# Designing a minibinder against BolA

A methionine stands out on a helix of the bacterial transcriptional regulator BolA, its flexible, hydrophobic side chain flanked by positively charged arginines. It belongs to the site covered by a 90-residue minibinder.

Target sequence: MMNDVQAELEARLIAALSPTELSVMDESHLHAGHVGARGGARHFAVRIVSLKFNGLTRMAQHRLVYAAMADLMPHPIHALRIESIATLV

Starting binder: DERELLRIFRELRRALRRGEEPIRIDIDGERFVFDRRSIAELREIRREAAEAVASGEDRAVRERRLDYAANRLYYLAIQAERARRRRRRR

Here is the predicted structure of the unmutated complex.
Amino acid sequence: MMNDVQAELEARLIAALSPTELSVMDESHLHAGHVGARGGARHFAVRIVSLKFNGLTRMAQHRLVYAAMADLMPHPIHALRIESIATLV
Amino acid sequence: DERELLRIFRELRRALRRGEEPIRIDIDGERFVFDRRSIAELREIRREAAEAVASGEDRAVRERRLDYAANRLYYLAIQAERARRRRRRR
């Protein structure tokens, strides 16, 4: 099911990063006909707010996201775009 | 910022065209190093970025596609870093 992949991604990020805000959007339909869309590849946009990002560079924040879900790449998830945000409180 | 992403991809394009080894790219103030094992994927990523810029689509669509190419580059940089540490040749 389409929402099984998204739900799994969400569960992984919640478990690993304890986010105060999490938004996962399936953008696969926006890439139809492009190289990244061949074979039904999934594209997700992730916005994630977490205290675990505090004091980290953006690349270090991305390292934490990928550590939680890298085994889902490249299948079933072909690509992410990540907006990682440290919490102020 | 799209401007910073375009700078990164111009730097990558130049390094690839010149056949640099290793290729070094600055991302968010960090220097990332790619050896020959990464070249094929770097070429694919650069092609994706070039296609996004050349697409003729509106700005929001171009920015989204460029953002996906950039995130693929970040993921490859992280993977290359881990592979280099495992080899421990320095």
């Amino acid at each position: 099911m389409m929402n099984d992949v998204q739900a799994e991604l969400e569960a992984r990020l919640i478990a690993a990063l304890s986010p105060t805000e999490l938004s996962v959007m399936d953008e696969s339909h926006l890439h139809a006909g492009h190289v990244g869309a061949r074979g039904g590849a999934r594209h997700f946009a992730v916005r994630i707010v977490s205290l675990k990002f505090n004091g980290l560079t953006r690349m270090a924040q991305h390292r934490l996201v990928y550590a939680a879900m890298a085994d889902l790449m490249p299948h079933p998830i072909h690509a992410l775009r990540i907006e990682s945000i440290a919490t102020l409180v | 910022d799209e401007r910073e992403l375009l700078r990164i991809f111009r730097e990558l394009r130049r390094a690839l065209r010149r056949g640099e080894e290793p290729i070094r790219i600055d991302i968010d103030g960090e220097r990332f190093v790619f050896d020959r094992r990464s070249i094929a994927e770097l070429r694919e990523i650069r092609r994706e970025a070039a296609e996004a810029v050349a697409s003729g689509e509106d700005r929001a669509v171009r920015e989204r596609r460029l953002d996906y190419a950039a995130n693929r580059l970040y993921y490859l940089a992280i993977q290359a870093e881990r592979a280099r540490r495992r080899r421990r040749r320095r």

All structures and binding outcomes here are computed predictions, not measurements.

At the start, binder I27, F32, Y74 and I78 surround that methionine, target M59. Binder D28 pairs with target R58, binder E30 and E81 with target R63, and binder D67 with target R81. Each candidate is built from and compared with the reference, the best design so far.

## The central helix and the target's strands

How does predicted affinity change with I to E at position 27 and N to Q at position 71?

Prediction: It falls. Binder strand position 27 trades hydrophobic contact with target M59 for a salt bridge to R58. On binder helix 3, the longer Q71 hydrogen-bonds to target H62 and Y66 in place of the I82 backbone. Either trade could be responsible.

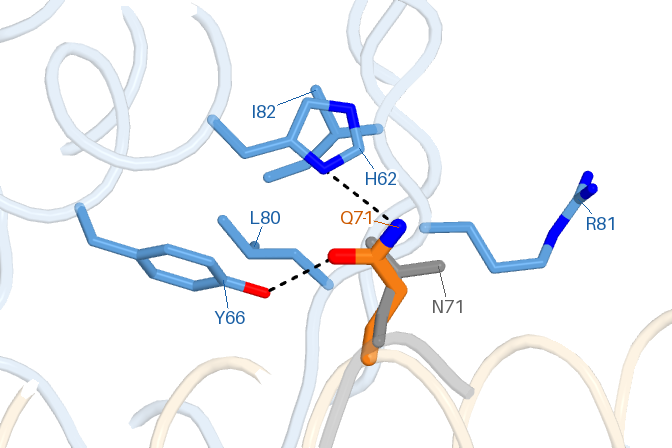
N to Q at position 71, old side chain gray and new orange, with target H62, Y66 and I82 in blue. The close-ups each come from a single predicted structure, whose polar contacts are dashed; the discussion ignores those that don't recur across predictions.

Would E to D at position 57 and Y to H at position 68 tighten or loosen the grip?

Prediction: Tighten it, and this candidate becomes the reference. Binder loop position 57 has no lasting contact either way. On helix 3, H68 only grazes target R81, whereas the bulkier tyrosine hydrogen-bonds to target E27 and lies against H31, H43 and A79 to R81. These thinner contacts do not explain the gain.

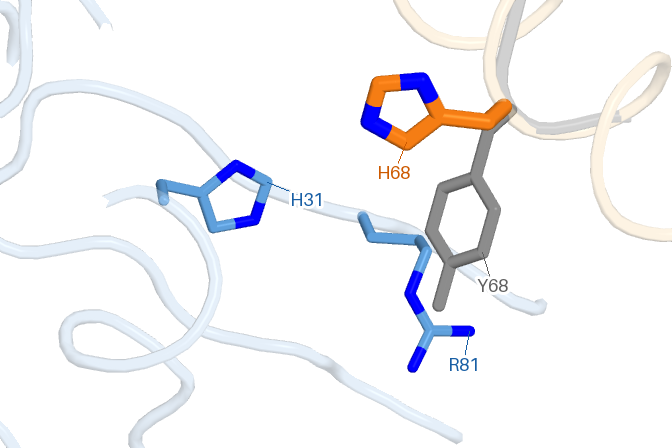
Y to H at position 68 near target H31 and R81, with the old binder overlaid on the new pose.

## The target's arginines

Up, down or flat: binding after E to R at positions 30 and 81?

Prediction: Far down, with no reliable bound arrangement. In the reference, both binder glutamates, on strand 2 and helix 3, form salt bridges with target R63. Reversing their charge plausibly turns attraction into repulsion.

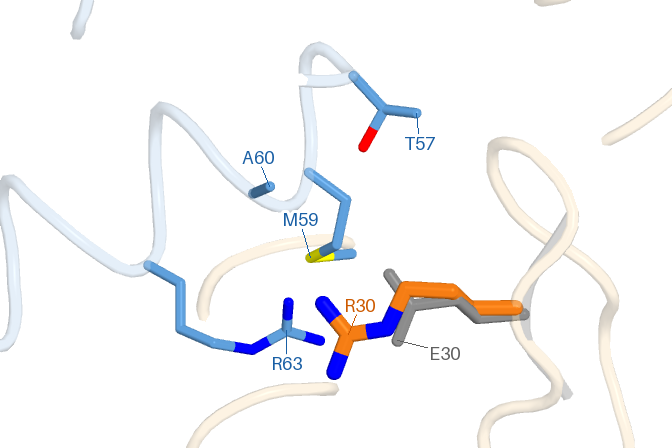
E to R at position 30, overlaid on the reference pose near target M59 and R63.

Could I to T at position 8, R to I at position 64 and D to E at position 67 weaken the interaction?

Prediction: Yes, it likely weakens greatly. The pose shifts: binder I64 meets target L30 and R81, and binder E67 pairs with that arginine, but binder I27 leaves target M59. Binder position 8 has no stable target contact, so a polar threonine might instead unsettle helix 1.

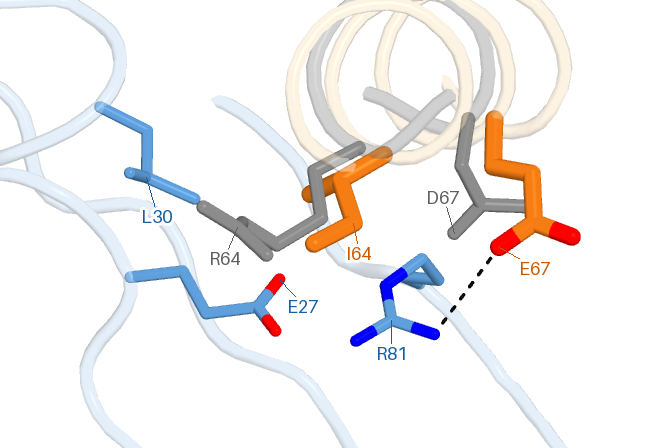
D to E at position 67 and R to I at position 64 near target L30 and R81, with the old binder overlaid on the new pose.

What happens to predicted affinity with E to W at position 30 and E to Q at position 81?

Prediction: It falls steeply, and the binder cannot be placed with confidence. Neutral side chains cannot keep the salt bridges to target R63, which suggests that losing the acids is costly even without repulsion. Tryptophan's bulk may also contribute.

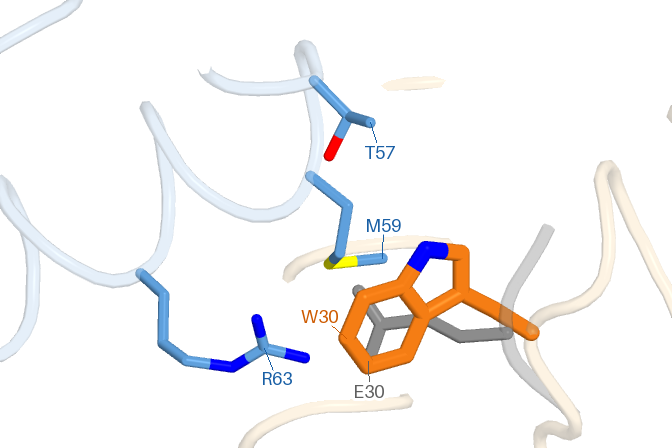
E to W at position 30, overlaid on the reference pose near target M59 and R63.

## Around target M59

Would Y to R at position 74 and R to E at position 82 tighten or loosen the grip?

Prediction: Loosen it. Binder R74 keeps the tyrosine's contacts with target R58, M59 and H62, but its positive charge probably repels R58. Binder position 82 also loses its faint contact with target Y66 and A70.

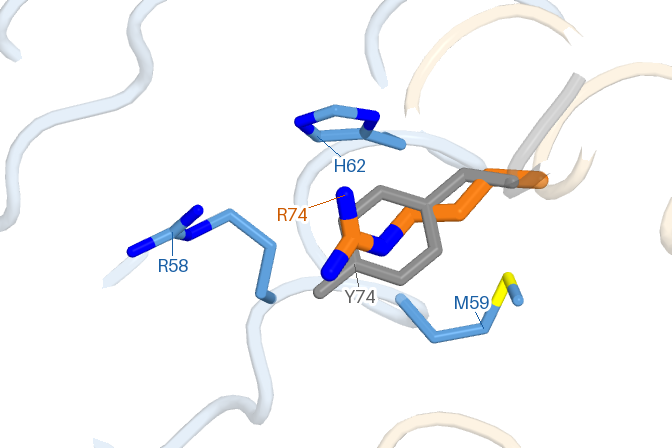
Y to R at position 74 beside target R58, M59 and H62.

Up, down or flat: binding after I to L at position 8, N to G at position 71 and Y to T at position 74?

Prediction: Sharply down, with no trustworthy pose. Glycine removes the amide that bonds to the backbone of target I82, and threonine replaces the ring lying against target R58, M59 and H62. Their effects cannot be separated from that of the helix 1 substitution.

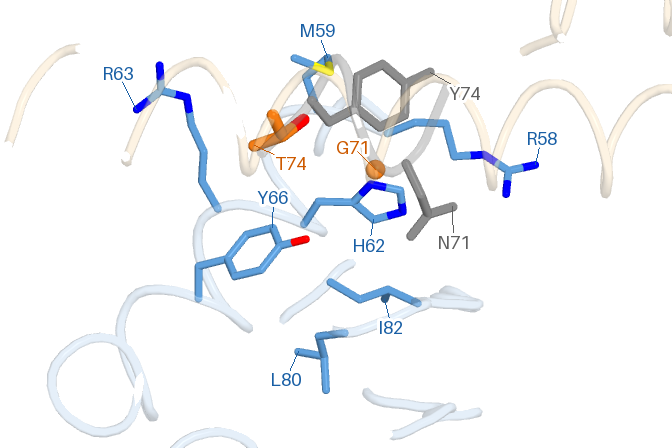
Y to T at position 74 and N to G at position 71 near target M59, H62 and I82.

Could F to Y at position 32, D to Y at position 67 and A to L at position 77 weaken the interaction?

Prediction: Yes, probably severely, and the binder's placement becomes uncertain. In the reference, binder F32 rests on target M59, binder A77 just reaches it, and binder D67 grazes target I82. All three side chains grow, so crowding is possible.

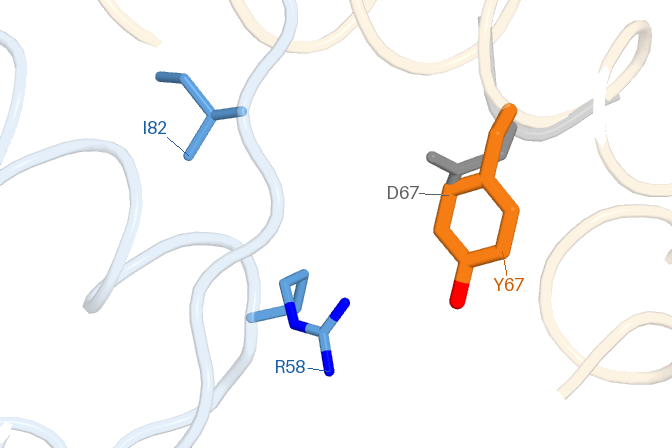
D to Y at position 67, overlaid on the reference pose near target R58 and I82.

How does predicted affinity respond to D to E at position 28, E to D at position 30 and A to L at position 77?

Prediction: It drops a long way. Binder D30 keeps the bridge to target R63, and binder L77 gains fuller contact with target M59. However, binder loop position 28 loses its hydrogen bonds to the backbone of target R58 and M59. With charge unchanged, side-chain size seems to matter.

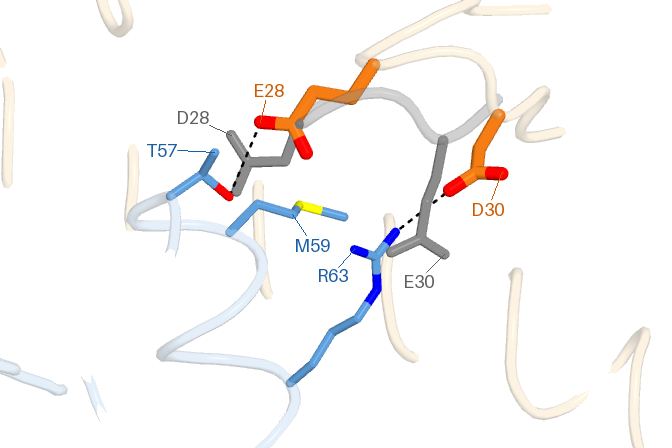
D to E at position 28 and E to D at position 30 near target T57, M59 and R63, with the old binder overlaid on the new pose.

Would D to F at position 28, A to V at position 77 and I to Y at position 78 tighten or loosen the grip?

Prediction: Loosen it greatly. Binder F28 and V77 touch target M59, but phenylalanine cannot make the aspartate's hydrogen bonds. Binder Y78 lies on target Y66 and A70, giving up M59, H62 and R63. The added hydrophobic surface apparently fails to compensate.

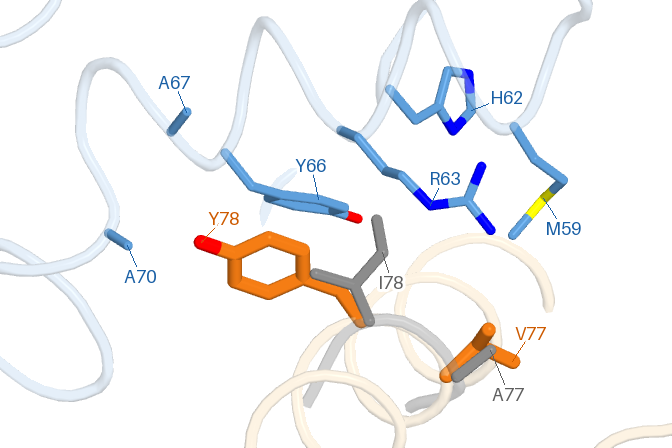
I to Y at position 78 and A to V at position 77 near target M59, Y66 and A70.

## Along the binder's third helix

Up, down or flat: binding after Y to K at position 74, Y to H at position 75 and E to H at position 81?

Prediction: Far down, without a dependable pose. Binder K74 would put positive charge near target R58, binder H75 offers target Y66 and M73 a smaller ring, and target R63 loses an acidic partner. Any of these could hurt.

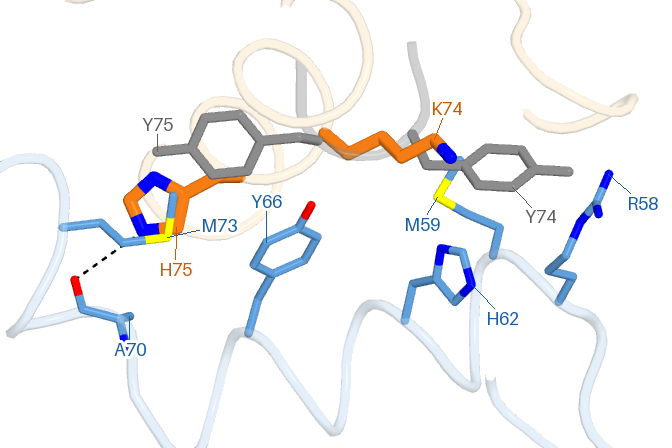
Y to K at position 74 and Y to H at position 75 near target R58, Y66 and M73.

Could I to L at position 25, R to I at position 64 and N to G at position 71 weaken the interaction?

Prediction: Unlikely; it should strengthen, and this candidate becomes the reference. Binder I64 gains contact with target L30 and R81, binder G71 makes a backbone hydrogen bond to target Y66, and binder L25 stays off the interface. The pose shifts, parting binder I27 from target M59, while E48 and E51 on binder helix 2 bond to target H78 and H34. Both I64 and G71 appear in earlier losing candidates, so their context seems to matter.

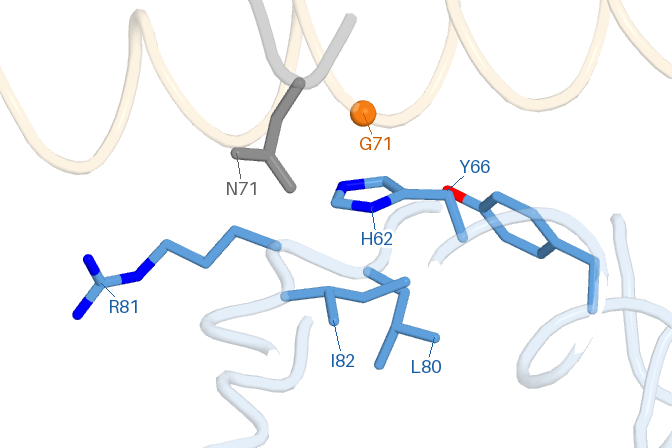
N to G at position 71 near target Y66, L80 and I82.

What change in predicted affinity follows D to E at position 67 and Y to T at position 74?

Prediction: It rises, and both substitutions join the reference. Binder E67 keeps the salt bridge to target R81. The smaller binder T74 releases target R58 and H62 but retains M59, which binder I27 touches again. Both substitutions also occur in earlier losers and may suit the shifted pose better.

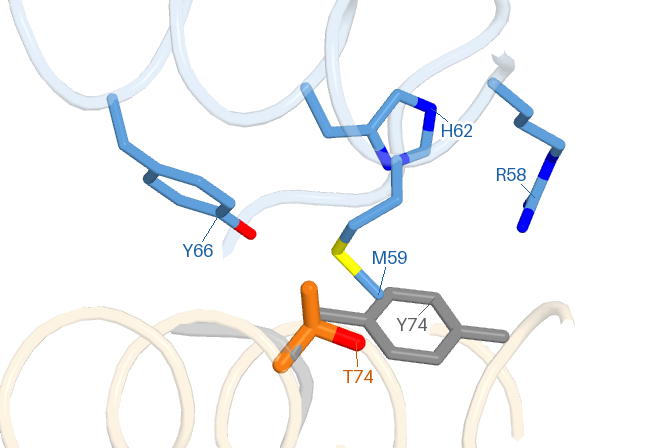
Y to T at position 74 beside target R58, M59 and H62.

## Target Y66 and the polar rim

Would D to N at position 28, E to I at position 67 and Y to I at position 75 tighten or loosen the grip?

Prediction: Loosen it drastically, leaving no convincing complex. The acids paired with target R58 and R81 disappear, along with the ring covering target Y66, A70 and M73. The losses may well compound.

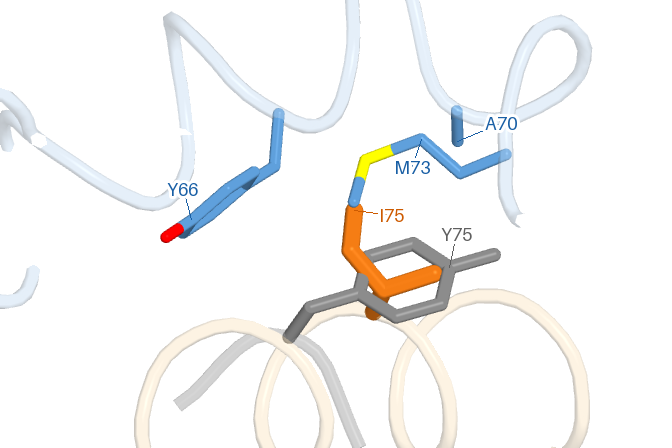
Y to I at position 75 beside target Y66, A70 and M73.

Up, down or flat: binding after D to G at position 28, E to M at position 51 and Y to D at position 75?

Prediction: Down, in a different pose. Binder G28 loses target R58 and M59, and binder M51 loses target H34 and V35. Binder D75 leaves target A70 and M73 and hydrogen-bonds to H62, Y66 and the I82 backbone, perhaps because a small acid suits the hydrophobic patch poorly.

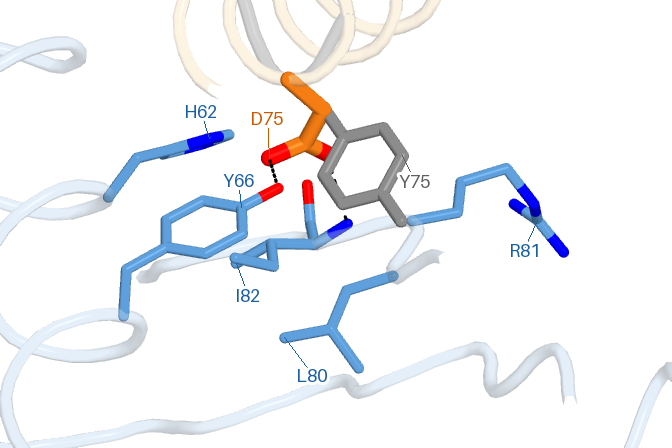
Y to D at position 75 near target H62, Y66 and I82, with the old binder overlaid on the new pose.

Could D to K at position 57 and E to H at position 81 weaken the interaction?

Prediction: Yes, they likely weaken it. Binder position 57 gives up only a glancing contact with target H34, while binder H81 loses the salt bridge to target R63. The bridge is the likelier cause, though it is not tested alone.

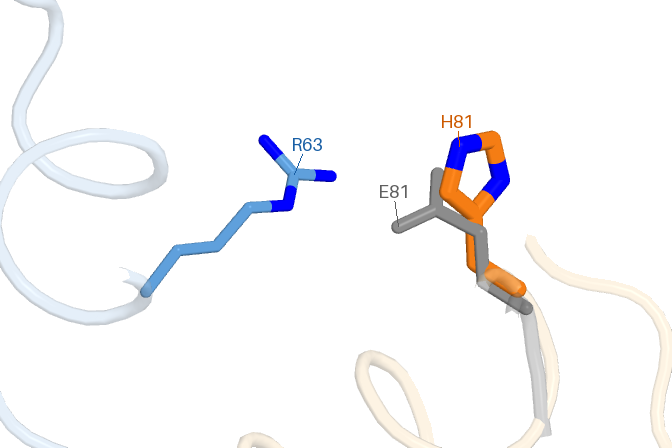
E to H at position 81 beside target R63.

How does predicted affinity move with R to K at position 72, Y to F at position 75 and I to N at position 78?

Prediction: It falls. Binder K72 preserves the contacts with target H78 and A79. Binder F75 keeps its packing but, lacking a hydroxyl, loses the bonds to the backbone of target A70 and M73. Polar binder N78 bonds to target R63 and leaves M59, and binder G71 loses its bond to target Y66.

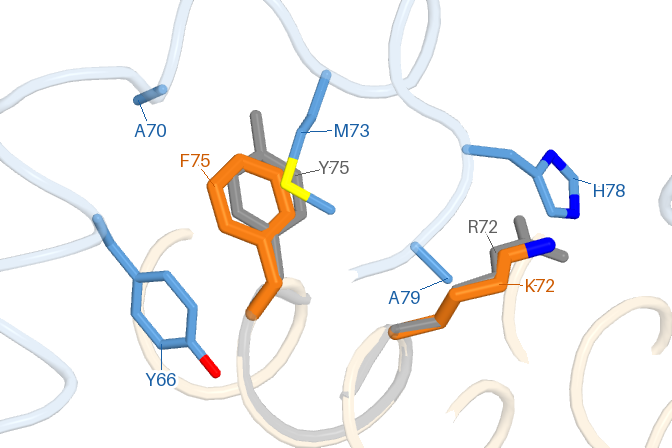
Y to F at position 75 and R to K at position 72 near target Y66, A70, M73 and H78.

## The whole interface

The best design carries L25, D57, I64, E67, H68, G71 and T74, and is predicted to bind far better than the start.

Final binder: DERELLRIFRELRRALRRGEEPIRLDIDGERFVFDRRSIAELREIRREAAEAVASGDDRAVREIRLEHAAGRLTYLAIQAERARRRRRRR

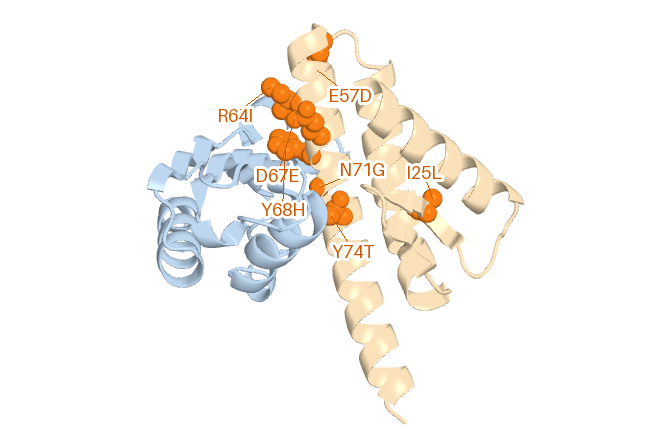
The final complex, target pale blue and binder pale orange, with side chains that differ from the start as orange spheres.

The predictions favor acids facing the target's arginines: binder D28 for target R58, binder E30 and E81 for target R63, and binder E67 for target R81. They favor enclosing target M59 with binder I27, F32, T74 and I78. Binder Y75 supplies both a ring for the patch around target Y66 and a hydroxyl for the nearby backbone. Farther along, hydrophobic binder V61 and I64 cover target L30, while polar binder E48, E51, R65, H68 and R72 hydrogen-bond among target H31, H34 and H78.

Since substitutions always come in groups, rules for single positions remain inferences, and small residues at binder positions 71 and 74 fare well only in some combinations. The predictions argue against removing the acids facing target R63, placing positive charge near target R58, enlarging binder A77, or replacing binder D28, Y75 or I78.